The site on this bacterial ABM domain-containing protein posed a problem of mixed chemistry: leucines and prolines lay among acidic side chains and polar backbone groups, spread over helix, strand and loop. A binder had to cover the nonpolar surface without stranding the polar groups away from water.

The target sequence was: MIAVIFEVYPAAGREALYLDHAAALRPQLEQIEGFISVERFQSLTDPLKLLSLSFFTDEAAVARWRAVSDHQAAQSAGRNGVFDGYRLRVAHVLRDYGKDDRVQAPQP

The starting design, an 87-residue helical minibinder, was: GLDEAEEAVKATFRIYVKGPEPDKAVKKLFDRARKAAKKAKSKEDAKAAVKKVLVDSFETEPEFKKYRLALLLTAYQYLFGGGSLNQ

The predicted pose of the binder on its target:
Amino acid sequence: MIAVIFEVYPAAGREALYLDHAAALRPQLEQIEGFISVERFQSLTDPLKLLSLSFFTDEAAVARWRAVSDHQAAQSAGRNGVFDGYRLRVAHVLRDYGKDDRVQAPQP
Amino acid sequence: GLDEAEEAVKATFRIYVKGPEPDKAVKKLFDRARKAAKKAKSKEDAKAAVKKVLVDSFETEPEFKKYRLALLLTAYQYLFGGGSLNQ
């Protein structure tokens, strides 16, 4: 499982354009083989900062999605000054557990 | 609907701004959006009219502008999520 951790500052005055673009890409993202989930979170301390957190089965799925999103950025005005800043991290998920699902929880 | 979105936008605004002014400002804005929706000739036109009122106000009006991303994200989750923004 791969986590894609996208911290972003949408460009001032273009926040709605960012959100429209994300909504337009959503059907294509759902069709990516190995896509698991995506959710967006608003920073509580910085009202201009957003986190997009997504999960994929493997790096190949991430590469398939990156190819779609890079192509769309190249084809649209959204790629020009859409972000004032961002940082992207792609990580292996070492453990995946919850309150009720403990199989992968750390052992003492 | 617009009533659920209004309450969610108020709650989001309260994260950043304390006191009664956020609730009053949001109510006044949503009342304008409702008026714009009533003038529209179709459901599609009503959605577009609401979107224009909310987006223009969040991005430009001094009382909302500092918090525009959070307010827009909330409004999109309830009103404009073609393909869902919860994801």

Binding was never measured; all structures and outcomes here were computed predictions. Each mutant was made from, and compared with, the best binder so far, termed the incumbent.

The first mutant combined Tyr16Ile, Lys51His, Leu85Met and Asn86Tyr. Relative to the starting design, its predicted affinity was greatly lowered. Binder Tyr16 had hydrogen-bonded to the backbone of target Ser43, and binder Lys51 had formed a salt bridge with target Asp20. An isoleucine side chain cannot hydrogen-bond and histidine is mostly neutral, so both links may have failed, although no reliable complex emerged to confirm this.

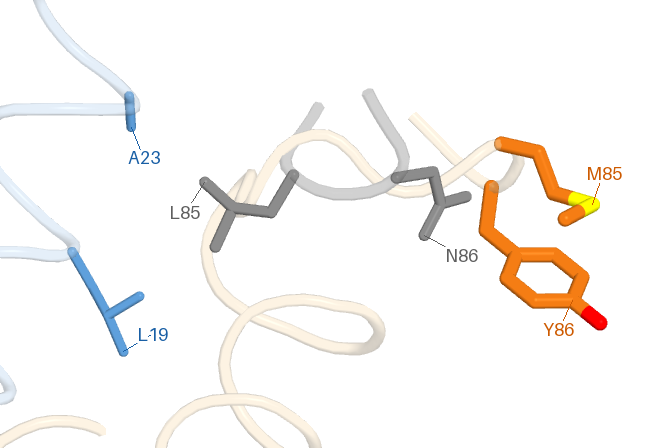
Leu85Met and Asn86Tyr overlaid on the earlier pose near target Leu19 and Ala23, with old side chains gray, new ones orange and target residues blue. The close-ups each come from a single predicted structure, whose polar contacts are dashed; the discussion ignores those that don't recur across predictions.

Arg32Glu, Lys51Arg, Tyr76Asp and Asn86Asp: a worse predicted binder. Binder Tyr76 had rested on target Leu19 and hydrogen-bonded to target Asp20. The mutant's placement was uncertain, but aspartate would remove the ring and bring like charges together.

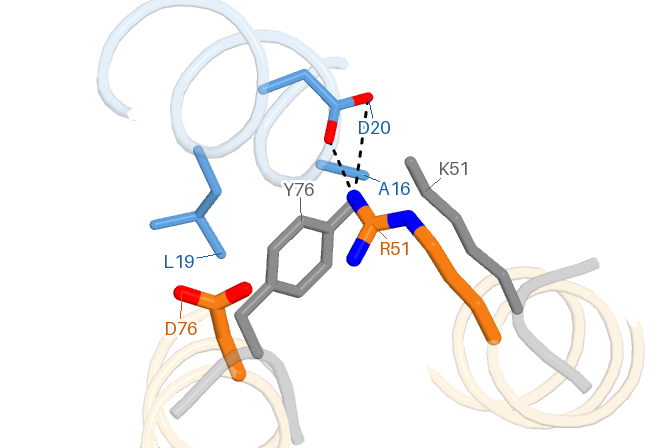
Tyr76Asp and Lys51Arg with target Ala16, Leu19 and Asp20.

Against the incumbent, Arg68Glu, Leu72Arg, Asn86Glu and Gln87His were predicted to give a much poorer binder. Binder Arg68 and Leu72 had both touched target Glu15, the arginine through a salt bridge. Charge reversal plausibly made that attraction a repulsion, though the new contacts could not be established.

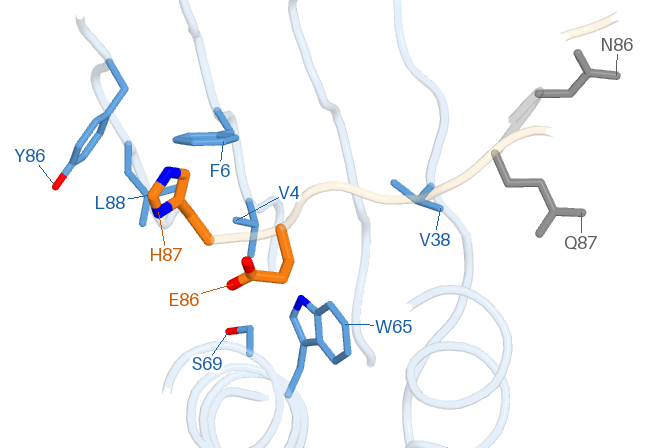
Gln87His and Asn86Glu overlaid on the earlier pose, with target Val38, Trp65 and Ser69.

With Lys66Val, Ala70Lys, Gly83Trp and Gln87Lys, computed affinity roughly matched that of the incumbent, which was retained. Binder Lys70 hydrogen-bonded to target Gln42 and the Ser43 backbone, but binder Ile15 and Tyr16 lost their hold on target Leu44. Gains and losses may have cancelled.

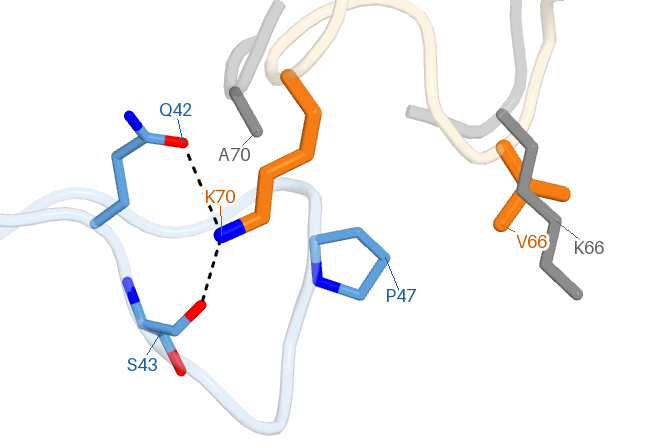
Ala70Lys and Lys66Val with target Gln42, Ser43 and Pro47.

Next came Arg68Met, Ala70Ile, Tyr76Phe and Gln87Phe. Modelled affinity was lowered, and the binding geometry was unresolved. These side chains could supply neither the salt bridge to target Glu15 nor the hydroxyl bond to target Asp20, but no individual loss could be blamed.

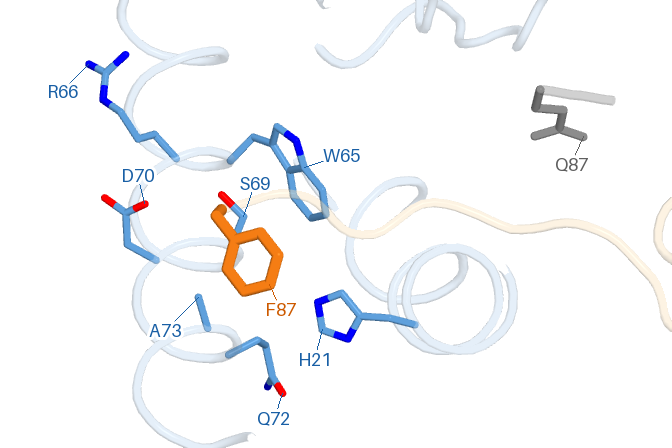
Gln87Phe overlaid on the earlier pose, with target His21, Trp65 and Ser69.

Tyr16Phe, Lys51Val, Ala70Leu and Leu72Val: a far worse binder in the prediction. No dependable arrangement was found. Removing the hydroxyl that reached target Ser43 and the charge that paired with target Asp20 may have contributed, as may crowding at target Gln42.

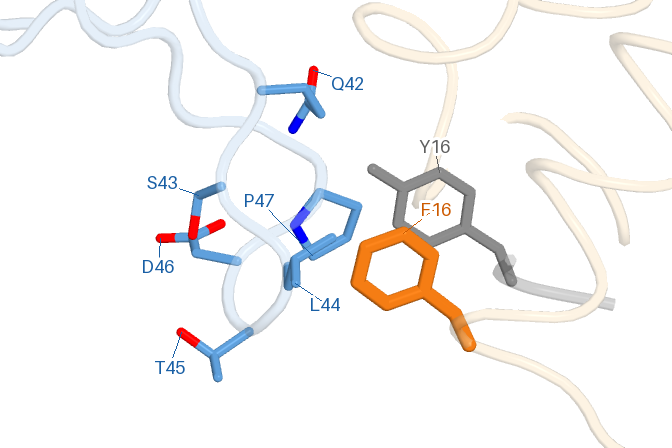
Tyr16Phe with target residues Gln42 to Pro47.

Tyr16Trp, Lys66His, Arg68Ala and Leu85Pro were predicted to make a better binder, and all four passed into the new incumbent. Binder Trp16 spread along the target loop from Ser43 to Pro47, its broad indole perhaps repaying the lost hydrogen bond. Binder His66 settled against target Pro47 and Leu48, which lysine had only grazed, and binder Pro85 met target Val38. The salt bridge to target Glu15 disappeared, so it was evidently dispensable in this combination.

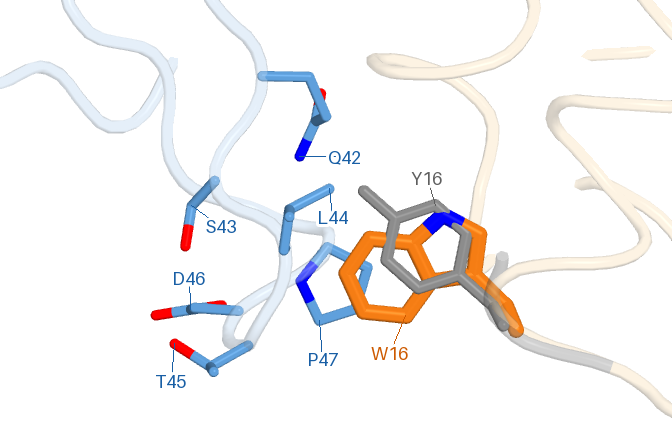
Tyr16Trp with target residues Gln42 to Pro47.

Glu59Arg, Leu69Tyr, Leu73Ile and Pro85Phe followed, and expected affinity was sharply lowered. Binder Glu59 had hydrogen-bonded to the backbone of target Glu15 and Ala16, while binder Leu69 sat among target Pro10, Leu48 and Leu50. The mutant could not be placed reliably, but arginine cannot accept hydrogen bonds as glutamate does, and tyrosine may have been too bulky.

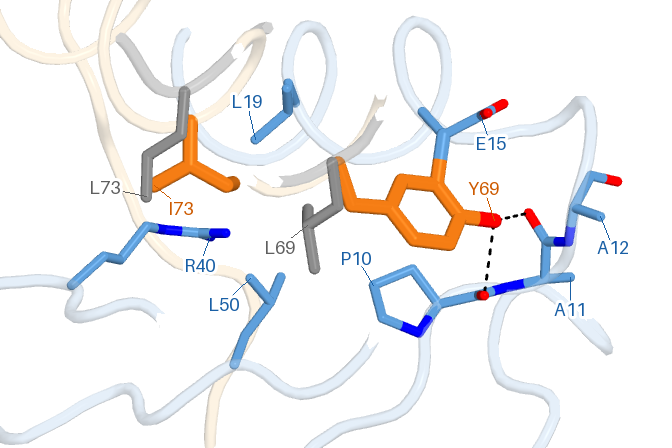
Leu69Tyr and Leu73Ile with target Pro10, Glu15, Arg40 and Leu50.

Trp16Leu, His66Gln, Leu73His and Gly83Tyr: a much weaker modelled binder, with no trustworthy pose. Both rings recently placed against target Pro47 were removed, and leucine would probably cover less of that loop than tryptophan had.

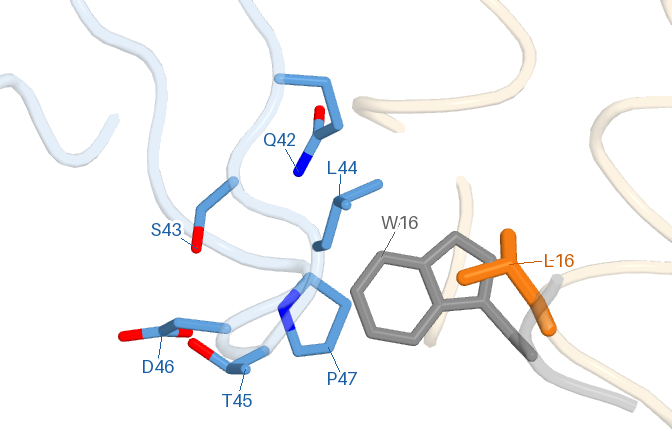
Trp16Leu with target residues Gln42 to Pro47.

Against the incumbent, Leu69Phe, Gly83Asp, Pro85Asp and Asn86Asp were predicted to leave a poorer binder. Binder Phe69 reached target Tyr18 and Leu19 but gave up target Gln42, Leu48 and Lys49. The newly acidic tail lost contact with target Val38 and Glu39, possibly through repulsion. Either change could have been responsible.

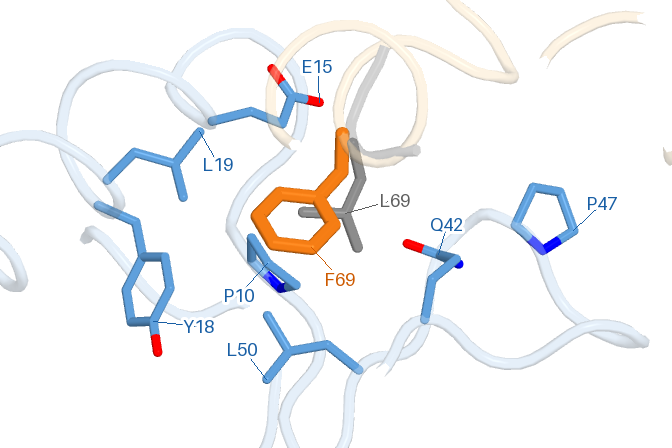
Leu69Phe with target Pro10, Tyr18, Leu19 and Leu50.

With His66Tyr, Ala68Asn, Pro85His and Asn86Arg, computed affinity decreased steeply. The mutations replaced the histidine lying on target Pro47 and Leu48 and the asparagine bonded to target Glu39. Without a credible complex, the contacts did not explain the size of the decline.

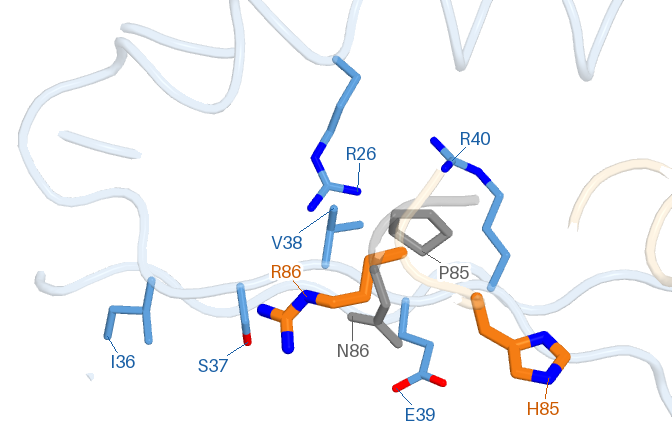
Asn86Arg and Pro85His with target Arg26, Val38 and Glu39.

Leu73Arg was then tried alone. Predicted affinity was raised, and this mutant became the incumbent. On the binder's fourth helix, leucine had touched target Gln42; arginine instead lay against target Leu19 and Leu50 and hydrogen-bonded to the backbone of target Arg40. Its aliphatic stem and polar tip apparently suited that mixed surface. The gain belonged to this mutation, though some may have been indirect, since binder Trp16 also acquired a hydrogen bond to the backbone of target Leu44.

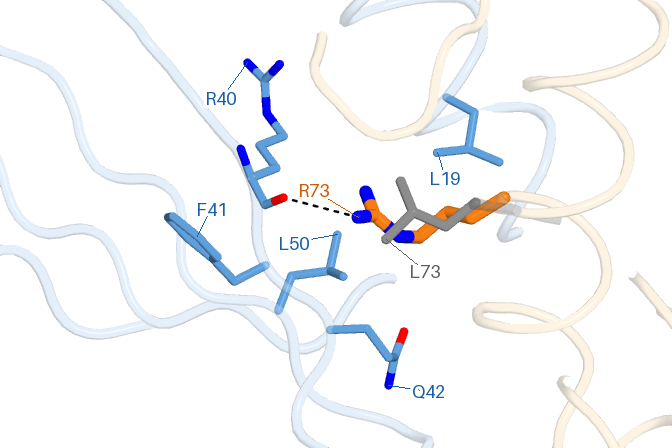
Leu73Arg with target Leu19, Arg40, Gln42 and Leu50.

Phe58Met, His66Lys, Ala68Arg and Arg73Leu: a far worse predicted binder. The salt bridge to target Glu15 returned, but the backbone bond to target Arg40 vanished and binder Lys66 scarcely reached target Pro47 and Leu48. Binder position 58 made no consistent contact in either form. The restored ion pair seemingly could not offset the other changes.

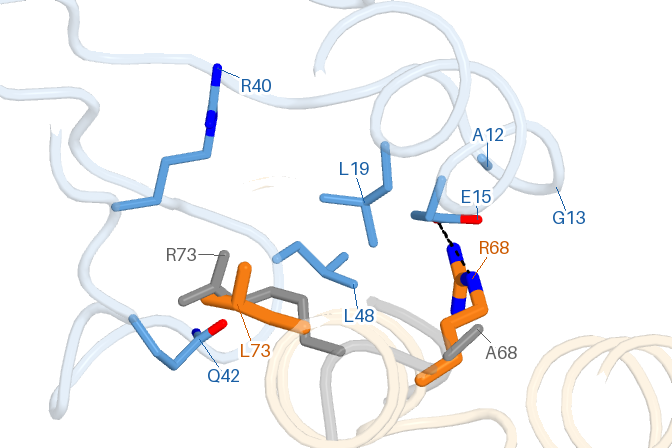
Arg73Leu and Ala68Arg with target Glu15, Leu19, Arg40 and Gln42.

Ile15Arg, Glu59Lys, Leu72Arg and Asn86Asp were expected to leave a much poorer binder, and its orientation was undetermined. Charges replaced nonpolar side chains against target Leu44 and Ala16, and lysine could not accept the hydrogen bonds presumably donated by the backbone at the start of the target helix.

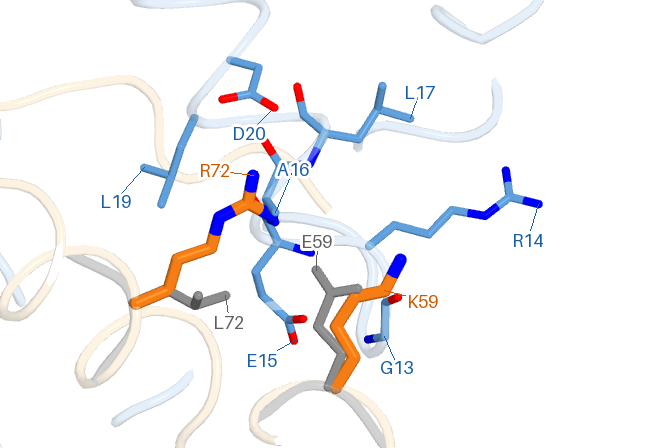
Glu59Lys and Leu72Arg overlaid on the earlier pose, with target Arg14, Glu15 and Ala16.

With Lys51Arg, Glu59Phe, Ala70His and Gln87Glu, modelled affinity fell far below the incumbent's. No convincing complex was obtained. Phenylalanine offered no polar partner to the backbone of target Glu15 and Ala16, one plausible cause among several.

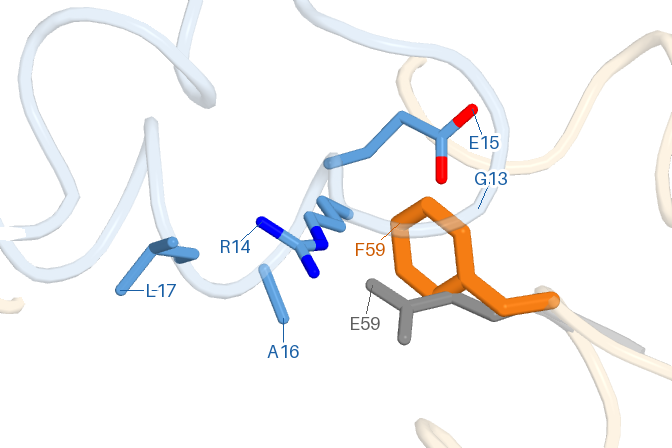
Glu59Phe with target residues Gly13 to Leu17.

Pro85Tyr was examined alone. Predicted affinity was neither appreciably raised nor lowered, and the incumbent stood. Proline in the binder's tail had only brushed target Arg40, and tyrosine found no lasting partner, suggesting that little depended on this position.

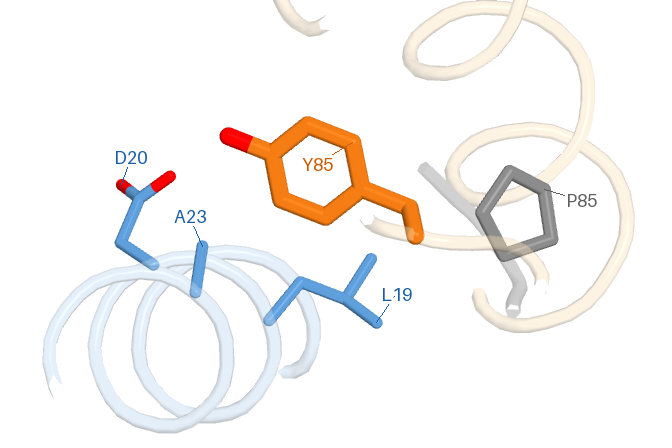
Pro85Tyr with target Leu19, Asp20 and Ala23.

Thr12Val, Glu59Gln, Leu69Ala and Arg73Leu: a better predicted binder, and the new incumbent. Binder Gln59 kept the backbone bonds to target Glu15 and Ala16, added one to target Gly13, and removed a negative charge from beside target Glu15. Binder Val12 gained contact with target Gln42. Binder Ala69 touched only target Leu50, while binder Leu73 now lay across target Arg40, Phe41, Gln42 and Leu50. The smaller neighbour may have let leucine seat more fully than before, although no mutation's contribution was isolated.

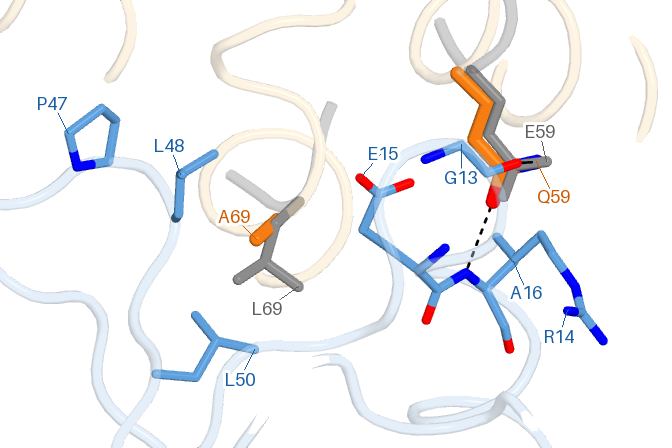
Glu59Gln and Leu69Ala with target Gly13, Glu15, Ala16 and Leu50.

This mutant was the best design overall, predicted to bind far better than the start. It carried Thr12Val, Tyr16Trp, Glu59Gln, Lys66His, Arg68Ala, Leu69Ala and Leu85Pro.

Its sequence was: GLDEAEEAVKAVFRIWVKGPEPDKAVKKLFDRARKAAKKAKSKEDAKAAVKKVLVDSFQTEPEFKHYAAALLLTAYQYLFGGGSPNQ

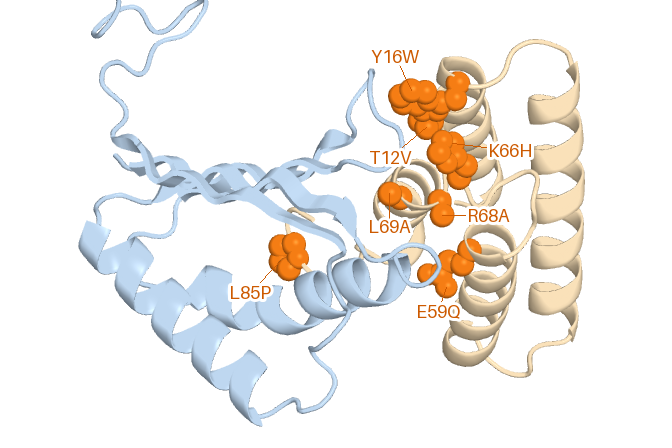
The whole final complex, with the target pale blue, the binder pale orange and side chains that differ from the start as orange spheres.

The predictions favored a binder that covered the target loop from Ser43 to Leu48, using tryptophan at binder position 16, isoleucine at 15 and histidine at 66. At binder position 59 they favored a hydrogen-bond acceptor facing the start of the target helix, with neutral glutamine in the best design. Binder positions 69 and 73 appeared coupled: arginine at 73 was preferred beside Leu69, whereas leucine served well beside Ala69. Every improvement kept binder Lys51 and Tyr76, the partners of target Asp20, along with binder Leu72, while a salt bridge to target Glu15 was unnecessary.

The predictions disfavored mutants with aliphatic residues or phenylalanine at binder position 16, basic or aromatic residues at 59, aromatic rings at 69, arginine at 72 or a strongly acidic tail. Because those changes always arrived in combinations, each remained an inferred liability rather than an isolated one.